# Substitutions at the interface of a nanobody and an ArsR family regulator

A binder at this site must accommodate two kinds of surface: a helix that mixes charged arginines with small and aromatic side chains, and a strand region that offers backbone hydrogen bonds beside aliphatic groups. The target is an ArsR family transcriptional regulator from Actinomycetota, and the binder is a nanobody (VHH). All structures and changes in binding described here come from computation, not measurement.

Target sequence: MMDRDPLSPETEALWRKLWELWQDNDEDDVILDSSRIEEIEDEIPELEGKVRTALAYLQRARYIQYRTGVGEEGLEPIVYDVYEPR

Starting nanobody: QVQLVESGGGLVQAGGSLRLSCAASGSLDDVFPNGWYRQAPGKERELVAAIDDNGNADYADSVKGRFTISRDNAKNTVYLQMNSLKPEDTAVYYCNFVDFDVSPDDLSEYDYWGKGTPVTVSS

This is the structural model for those sequences.
């Protein structure tokens, strides 16, 4: 088992936000619709326009798992697993 | 540096089928198929099918059960099989690939779009 690469401050903030959302949802899938993306961008301004790329990075670094979903306003990533922050 | 070539559109009677193809060429490192969109006259472009790197697919409610997205990684091609076509499916269809540049110091993404392939479904 290899150590995970360190995260930038903004991607670490996203990881911790996703953990909280996932826990608040009793570890049920977290749907990132457009209003949720906007909320994340408001809270983590460094990720404006970059949330989807940051999700891809977090998944490659094995901090989360997500899949593609389709909603009424377009792509909606669905986060279904989050590695617990220490 | 990425080119997308769509094909397979045309005129078809309601109840018929069409298979759209979208082939990517060029510098394809970290370039992934994303989905198919369509734009009907006087309407906004809408996502109809999406596929991720693991091959998971999802669909707009209006096409579920009738459309199937798939990919052939060896050919860098994404497909949209459209069955049981309805006049409401008449639109220009666009494929979309995404280039993610993910690194600990810089995050960026760039969307590539095909030029569109017209589909007309007559009653």
């Amino acid at each position: 088992m290899m150590d995970r690469d360190p995260l930038s401050p903004e991607t670490e903030a996203l990881w911790r936000k996703l953990w909280e959302l996932w826990q608040d949802n009793d570890e049920d899938d977290v749907i990132l619709d457009s209003s949720r993306i906007e909320e994340i961008e408001d809270e983590i301004p460094e990720l404006e326009g970059k949330v989807r790329t940051a999700l891809a990075y977090l998944q490659r670094a094995r901090y989360i798992q997500y899949r593609t979903g389709v909603g009424e306003e377009g792509l909606e990533p669905i986060v279904y697993d989050v590695y617990e922050p220490r | 540096q990425v080119q997308l070539v769509e094909s397979g559109g045309g005129l078809v009677q309601a109840g018929g089928s069409l298979r759209l193809s979208c082939a990517a060429s060029g510098s394809l490192d970290d370039v992934f198929p994303n989905g198919w969109y369509r734009q009907a006259p006087g309407k906004e472009r809408e996502l109809v099918a999406a596929i991720d790197d693991n091959g998971n697919a999802d669909y707009a409610d209006s096409v579920k059960g009738r459309f199937t997205i798939s990919r052939d990684n060896a050919k860098n091609t994404v497909y949209l099989q459209m069955n049981s076509l309805k006049p409401e499916d008449t639109a220009v269809y666009y494929c979309n690939f995404v280039d993610f540049d993910v690194s600990p110091d810089d995050l960026s993404e760039y969307d590539y779009w095909g030029k569109g392939t017209p589909v007309t479904v007559s009653s």

Numbering is sequential along each chain and follows no antibody scheme. Target residues are always identified as such, and all others belong to the nanobody. Each mutant is made from and compared with the parent, the best design up to that point.

## The CDR loops across the helix and strand

The first mutant combines A57→P in CDR2 with P104→R in CDR3. A57 has no stable target contact, while P104 rests against target Y57. Predicted affinity falls sharply, and the complex cannot be modelled reliably. Adding one proline and removing another may alter either loop's shape, but the effects are not separable.

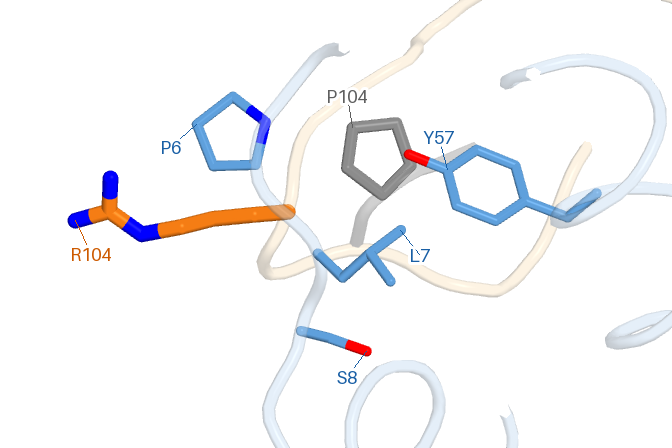
P104→R near target P6, L7, S8 and Y57, with the old side chain gray, the new one orange and target residues blue. The close-ups each come from a single predicted structure, whose polar contacts are dashed; the text follows the consensus of the predictions, so the two can differ.

L107→G and S108→D alter adjacent CDR3 residues. L107 lies against target T53, A54 and Y57, whereas S108 only grazes target T53. This mutant is predicted to bind much more weakly and has no dependable placement. Glycine plausibly removes nonpolar cover from the helix and loosens the loop, although the substitutions are not tested apart.

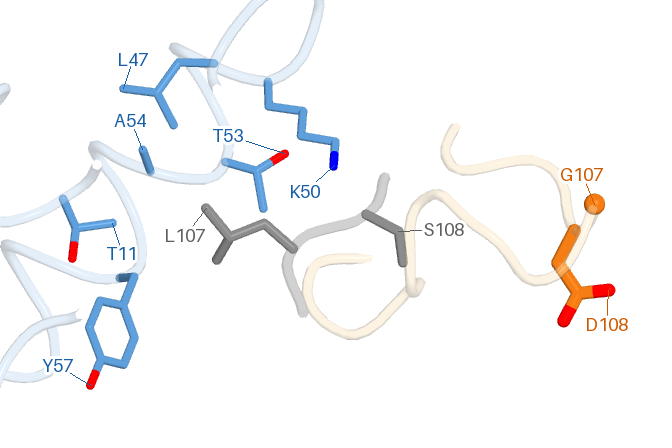
L107→G and S108→D, overlaid on the parent's pose, near target T53, A54 and Y57.

D30→W, D58→H and F100→E span all three CDRs. D30 forms a salt bridge with target R60, D58 contacts target G69 and V70 and hydrogen-bonds to the latter's backbone, and F100 covers target T53 and A56. The combination is predicted to impair binding severely, leaving the binding geometry uncertain. Losing either carboxylate or putting a charge in place of the ring could be responsible.

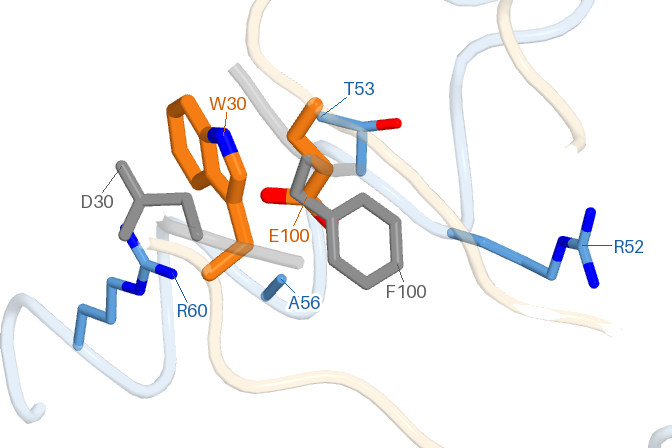
F100→E and D30→W, overlaid on the parent's pose, with target R52, T53, A56 and R60.

P33→V in CDR1 and V98→I in CDR3 replace residues with no persistent target contact. Predicted affinity rises substantially, and this mutant becomes the parent. V33 now sits against target L75, which I98 also brushes, while V102 loses its contact with target T53. Better burial of the target leucine is a likely explanation, with neither substitution isolated.

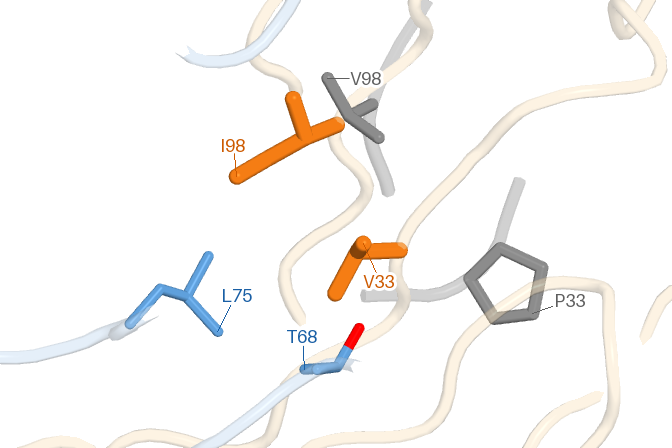
P33→V and V98→I near target T68 and L75, with the old binder overlaid on the new pose.

## The CDR2 edge and accompanying loop positions

D52→T is paired with L107→E. In CDR2, D52 lies against target T68 and hydrogen-bonds to its backbone and side chain, while L107 covers target T53, A54 and Y57. The pair is predicted to impair binding greatly, and no reliable complex emerges. Threonine may not reproduce the aspartate's bonds, and glutamate would be costly to bury against the helix.

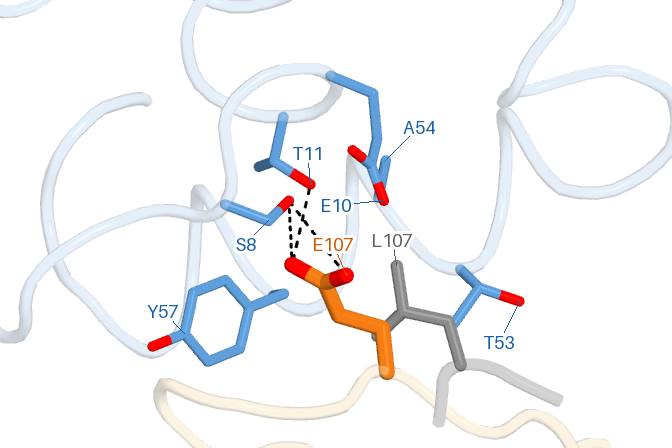
L107→E beside target T53, A54 and Y57.

D30→N and D58→Y replace, respectively, the salt-bridge partner of target R60 and the aspartate at target G69 and V70. Predicted affinity falls steeply, with the nanobody's position unresolved. Asparagine lacks the charge for an ion pair, and tyrosine may fit poorly so close to the strand backbone.

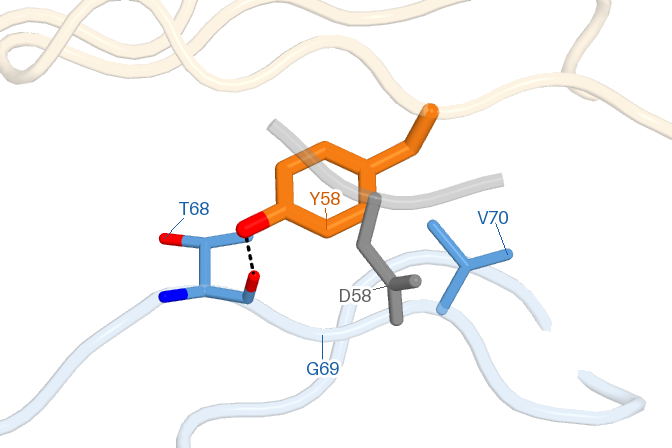
D58→Y beside target T68, G69 and V70.

D30→N recurs with D52→S and Y59→F. In the parent, D30 pairs with target R60, D52 bonds to target T68, and Y59 skims target V70. The mutant is predicted to bind far more weakly. N30 scarcely reaches target R60, and S52 keeps only the backbone bond to target T68. F59 makes the same light contact as before, and V33 gains contact with target T68. The diminished polar interactions probably outweigh that gain.

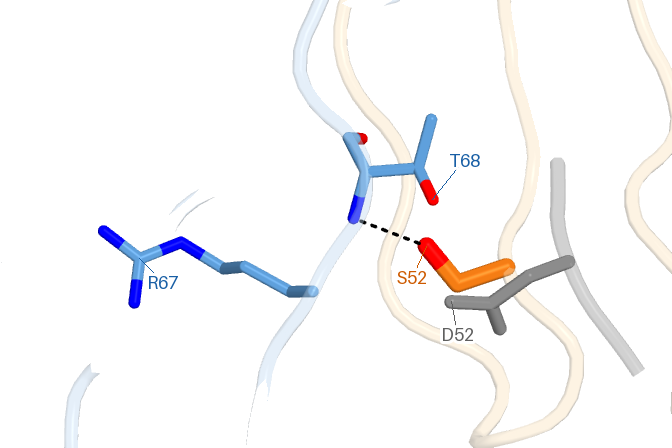
D52→S with target R67 and T68.

V31→Y enlarges a CDR1 residue in marginal contact with target A56, and D58→T places a branched side chain at the position bonded to the backbone of target V70. A large fall in predicted affinity follows. With no trustworthy model of the complex, crowding by tyrosine and loss of the backbone bond both remain possible.

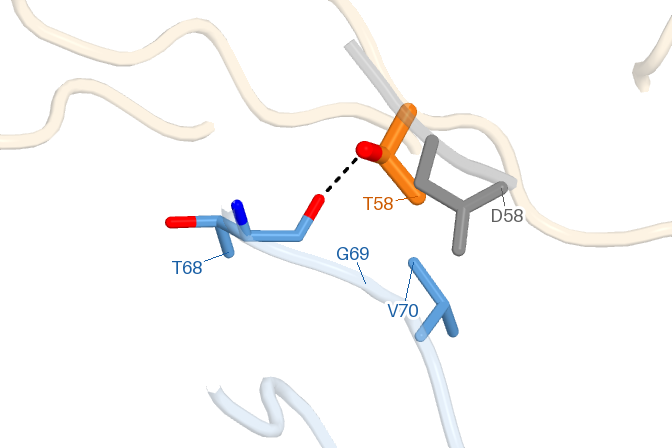
D58→T near target T68, G69 and V70.

D30→Y, D58→N and S108→M act on the salt bridge to target R60, the contacts with target G69 and V70, and a glancing contact with target T53, respectively. Together they are predicted to impair binding heavily, and the bound orientation is unclear. Asparagine nearly matches aspartate in shape, so charge may matter at position 58, but the other substitutions confound this inference.

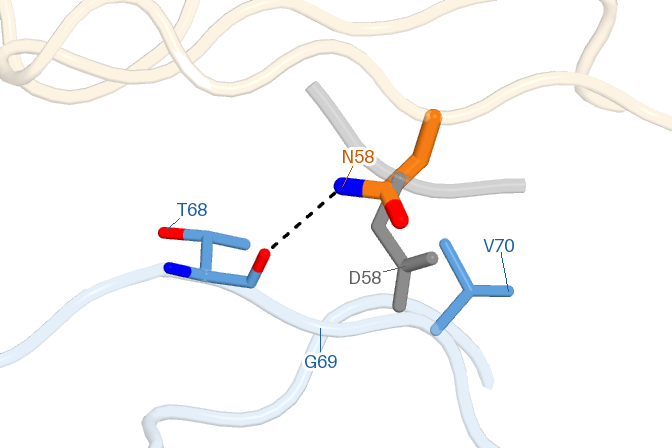
D58→N alongside target T68, G69 and V70.

## CDR1 and CDR3 between the helix and strand

F32→D in CDR1 and D99→I in CDR3 change residues that do not consistently reach the target. The mutant is predicted to bind more tightly, and both substitutions are carried forward. D32 takes over the salt bridge to target R60 from D30, and the F100 backbone gains a hydrogen bond to the same arginine. I99 stays out of steady contact, and E109 loses its hydrogen bond to target T53. Fuller engagement of the arginine may explain the gain, though I99 could contribute indirectly.

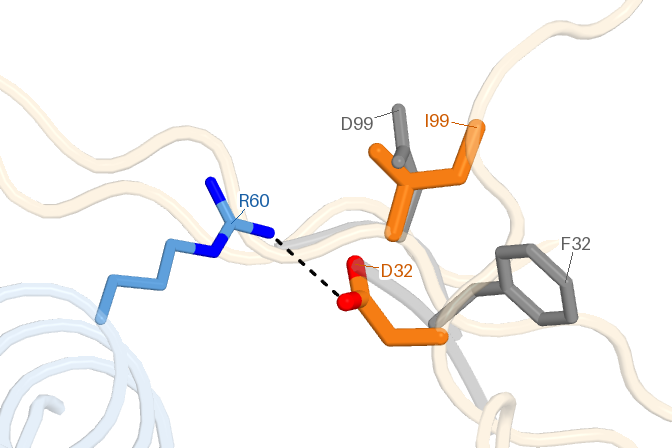
F32→D and D99→I with target R60.

V33→F enlarges the residue against target L75, and S108→D adds a charge at the fringe of target T53. Predicted affinity falls. F33 contacts target Y66 and T68 instead of the leucine, while D108 remains peripheral. The ring may be too large for the space that valine fills.

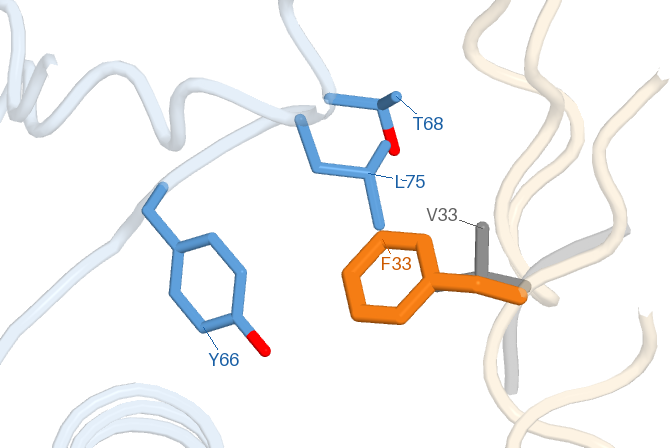
V33→F among target Y66, T68 and L75.

D58→M and F100→Q affect both surfaces. D58 engages target G69 and V70, while F100 covers target R52, T53 and A56 and bonds through its backbone to target R60. The mutant is predicted to bind much more weakly, and the nanobody shifts. M58 touches target V70 and G74 without the backbone bond, and Q100 hydrogen-bonds to target Y80. Also lost are the D32 salt bridge, the V33 contact with target L75 and the D52 bond to the backbone of target T68. One or both original residues probably help set the binding orientation.

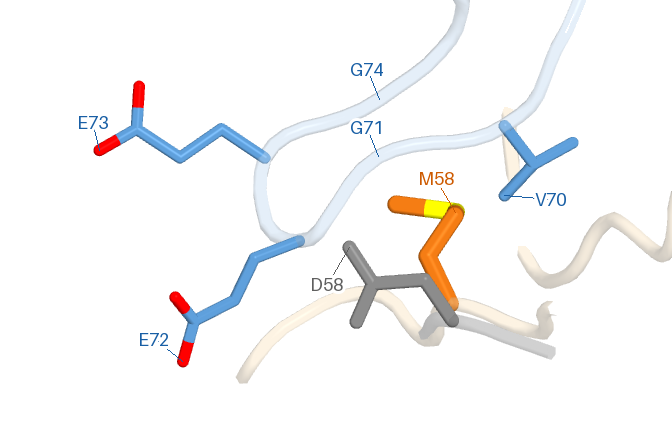
D58→M near target V70 through G74, with the old binder overlaid on the new pose.

F100→Y adds a hydroxyl to the ring over target R52, T53 and A56, and S108→D again alters the light contact with target T53. Predicted affinity is essentially unchanged, and the parent is retained. Both positions keep their contacts, suggesting that either aromatic ring suits the helix. The apparent tolerance of D108 also points toward L107→G and V33→F as the costly substitutions in its earlier pairings.

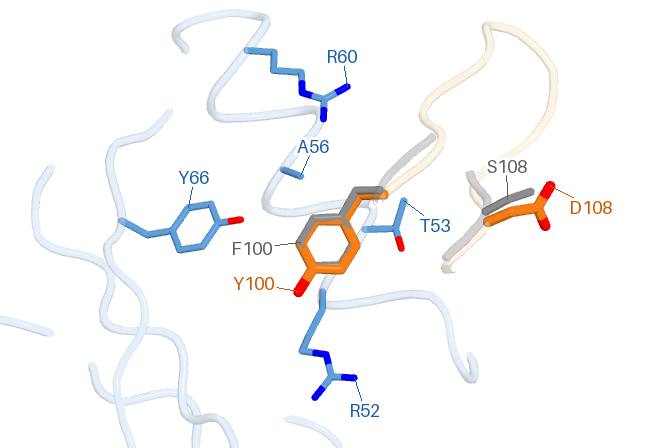
F100→Y and S108→D with target R52, T53, A56, R60 and Y66.

## The strand face of CDR2 and the tip of CDR3

A50→Y and Y59→D both lie in CDR2. A50 lightly touches target T68, V70 and L75, and Y59 just reaches target V70. The pair is predicted to impair binding severely. Y50 contacts target T68, G69, V70 and L75 and bonds to the backbone of target T68. However, D52 loses its hold on that threonine, V33 leaves target L75, and D59 has no stable contact. The tyrosine appears to gain its contacts by displacing more useful ones.

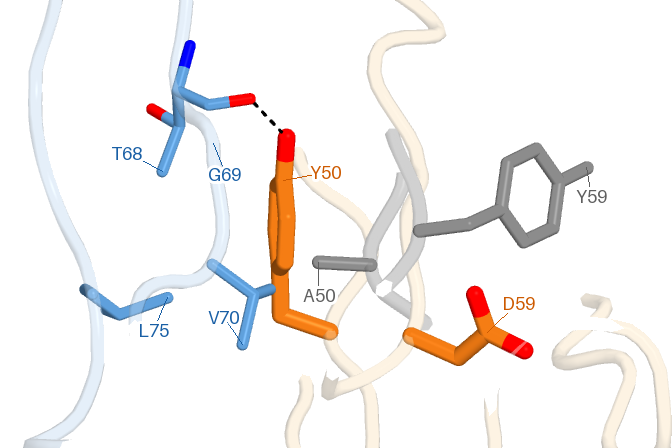
A50→Y and Y59→D with target T68, G69, V70 and L75.

In CDR3, V102→I extends a side chain lying against target A56, Y57 and R60, while D106→S replaces one with no lasting contact. The mutant is predicted to bind about as tightly as the parent and is not adopted. I102 meets the same residues, and the S108 backbone gains a hydrogen bond to target T53. Extra aliphatic bulk here seems to offer little.

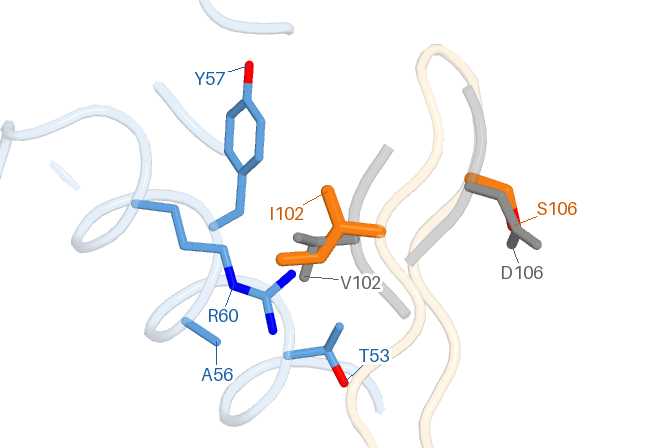
V102→I and D106→S near target T53, A56, Y57 and R60.

D52→L removes the carboxylate bonded to the backbone of target T68, and Y59→W enlarges the ring bordering target V70. Predicted affinity falls markedly. L52 rests against target R67 and T68 without a hydrogen bond, and W59 remains marginal. N56 picks up a bond to the backbone of target T68, and P104 contacts target Y57. These gains apparently cannot replace the aspartate's interaction, although tryptophan may carry its own cost.

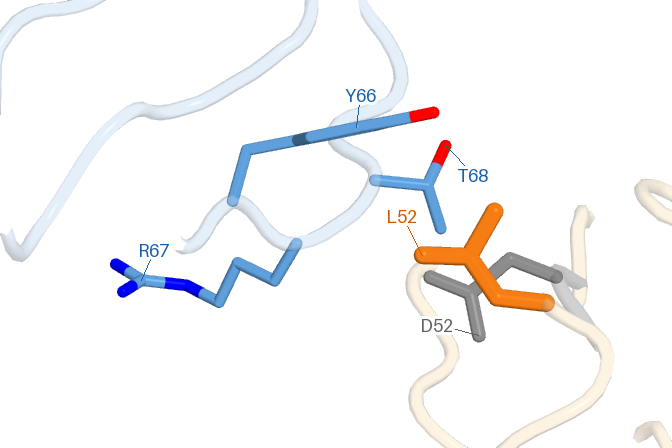
D52→L beside target Y66, R67 and T68.

V102→T, P104→R and D111→S all fall in CDR3. V102 lies against target A56, Y57 and R60, while the other two lack stable contacts in this parent. The combination is predicted to improve binding and becomes the parent. T102 preserves valine's contacts and adds a hydrogen bond to target R60, whereas R104 and S111 make no steady contact. The new bond is a plausible cause, but changes in loop shape or charge may contribute. Arginine at 104 is evidently acceptable in this setting, which casts suspicion on its earlier partner, A57→P.

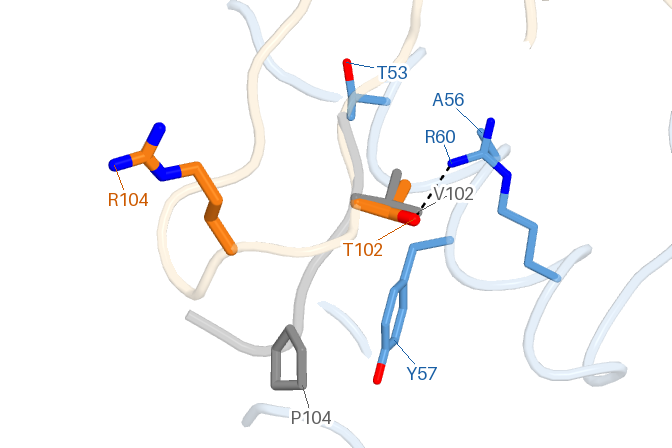
V102→T and P104→R with target T53, A56, Y57 and R60.

N56→D introduces a charge at a CDR2 position touching target R67, and S108→H changes the residue grazing target T53. Predicted affinity holds about level, so the parent stays. The contacts are as before, and D56 forms no salt bridge with the arginine, suggesting that nearby opposite charges are not enough for a gain.

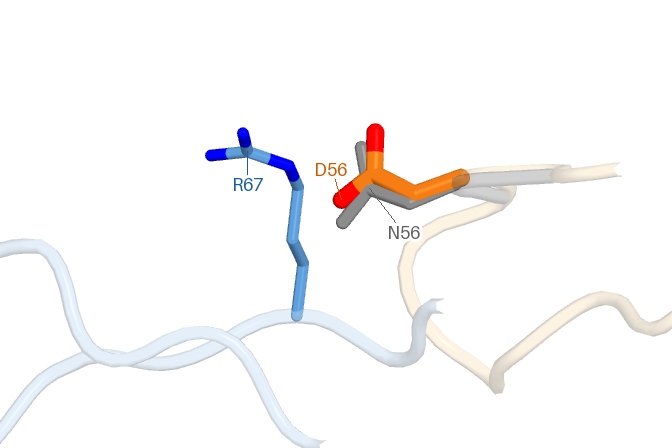
N56→D next to target R67.

## The assembled interface

The best design carries F32→D, P33→V, V98→I, D99→I, V102→T, P104→R and D111→S. It is predicted to bind far more tightly than the starting nanobody, and its interface is modelled with confidence.

Final nanobody: QVQLVESGGGLVQAGGSLRLSCAASGSLDDVDVNGWYRQAPGKERELVAAIDDNGNADYADSVKGRFTISRDNAKNTVYLQMNSLKPEDTAVYYCNFIIFDTSRDDLSEYSYWGKGTPVTVSS

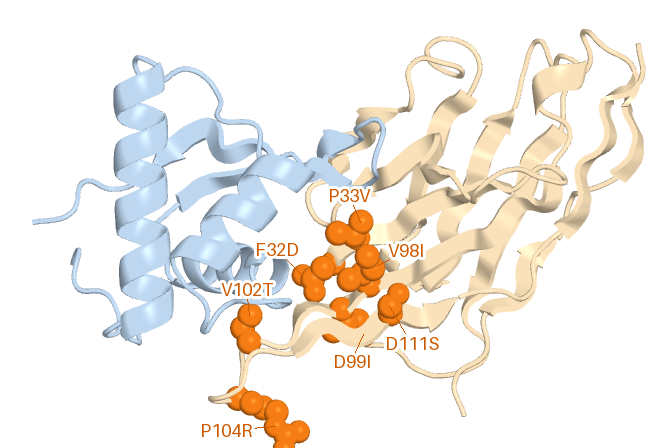
The final complex, with the target pale blue, the nanobody pale orange and side chains that differ from the start as orange spheres.

Because every mutant combines substitutions, preferences at single positions are inferences. Along the helix, the predictions favor an aromatic ring at nanobody position 100 and a nonpolar side chain such as leucine at 107. They also favor polar partners around target R60: aspartate at 32, threonine at 102 and the backbone of 100. E109 and D106 add salt bridges to target R52 and K50, respectively, although the former is untested and the latter is replaceable in an earlier parent.

Along the strand, the predictions favor aspartates at 52 and 58, bonded to the backbone of target T68 and V70. Target L75 is best met by compact aliphatic side chains, here V33 and the untested framework residue L47, with position 50 kept small. Positions 56 and 108 appear more permissive. The changes to avoid are replacing either strand-binding aspartate, placing bulky rings at 33 or 50, and removing nonpolar cover at 100 or 107.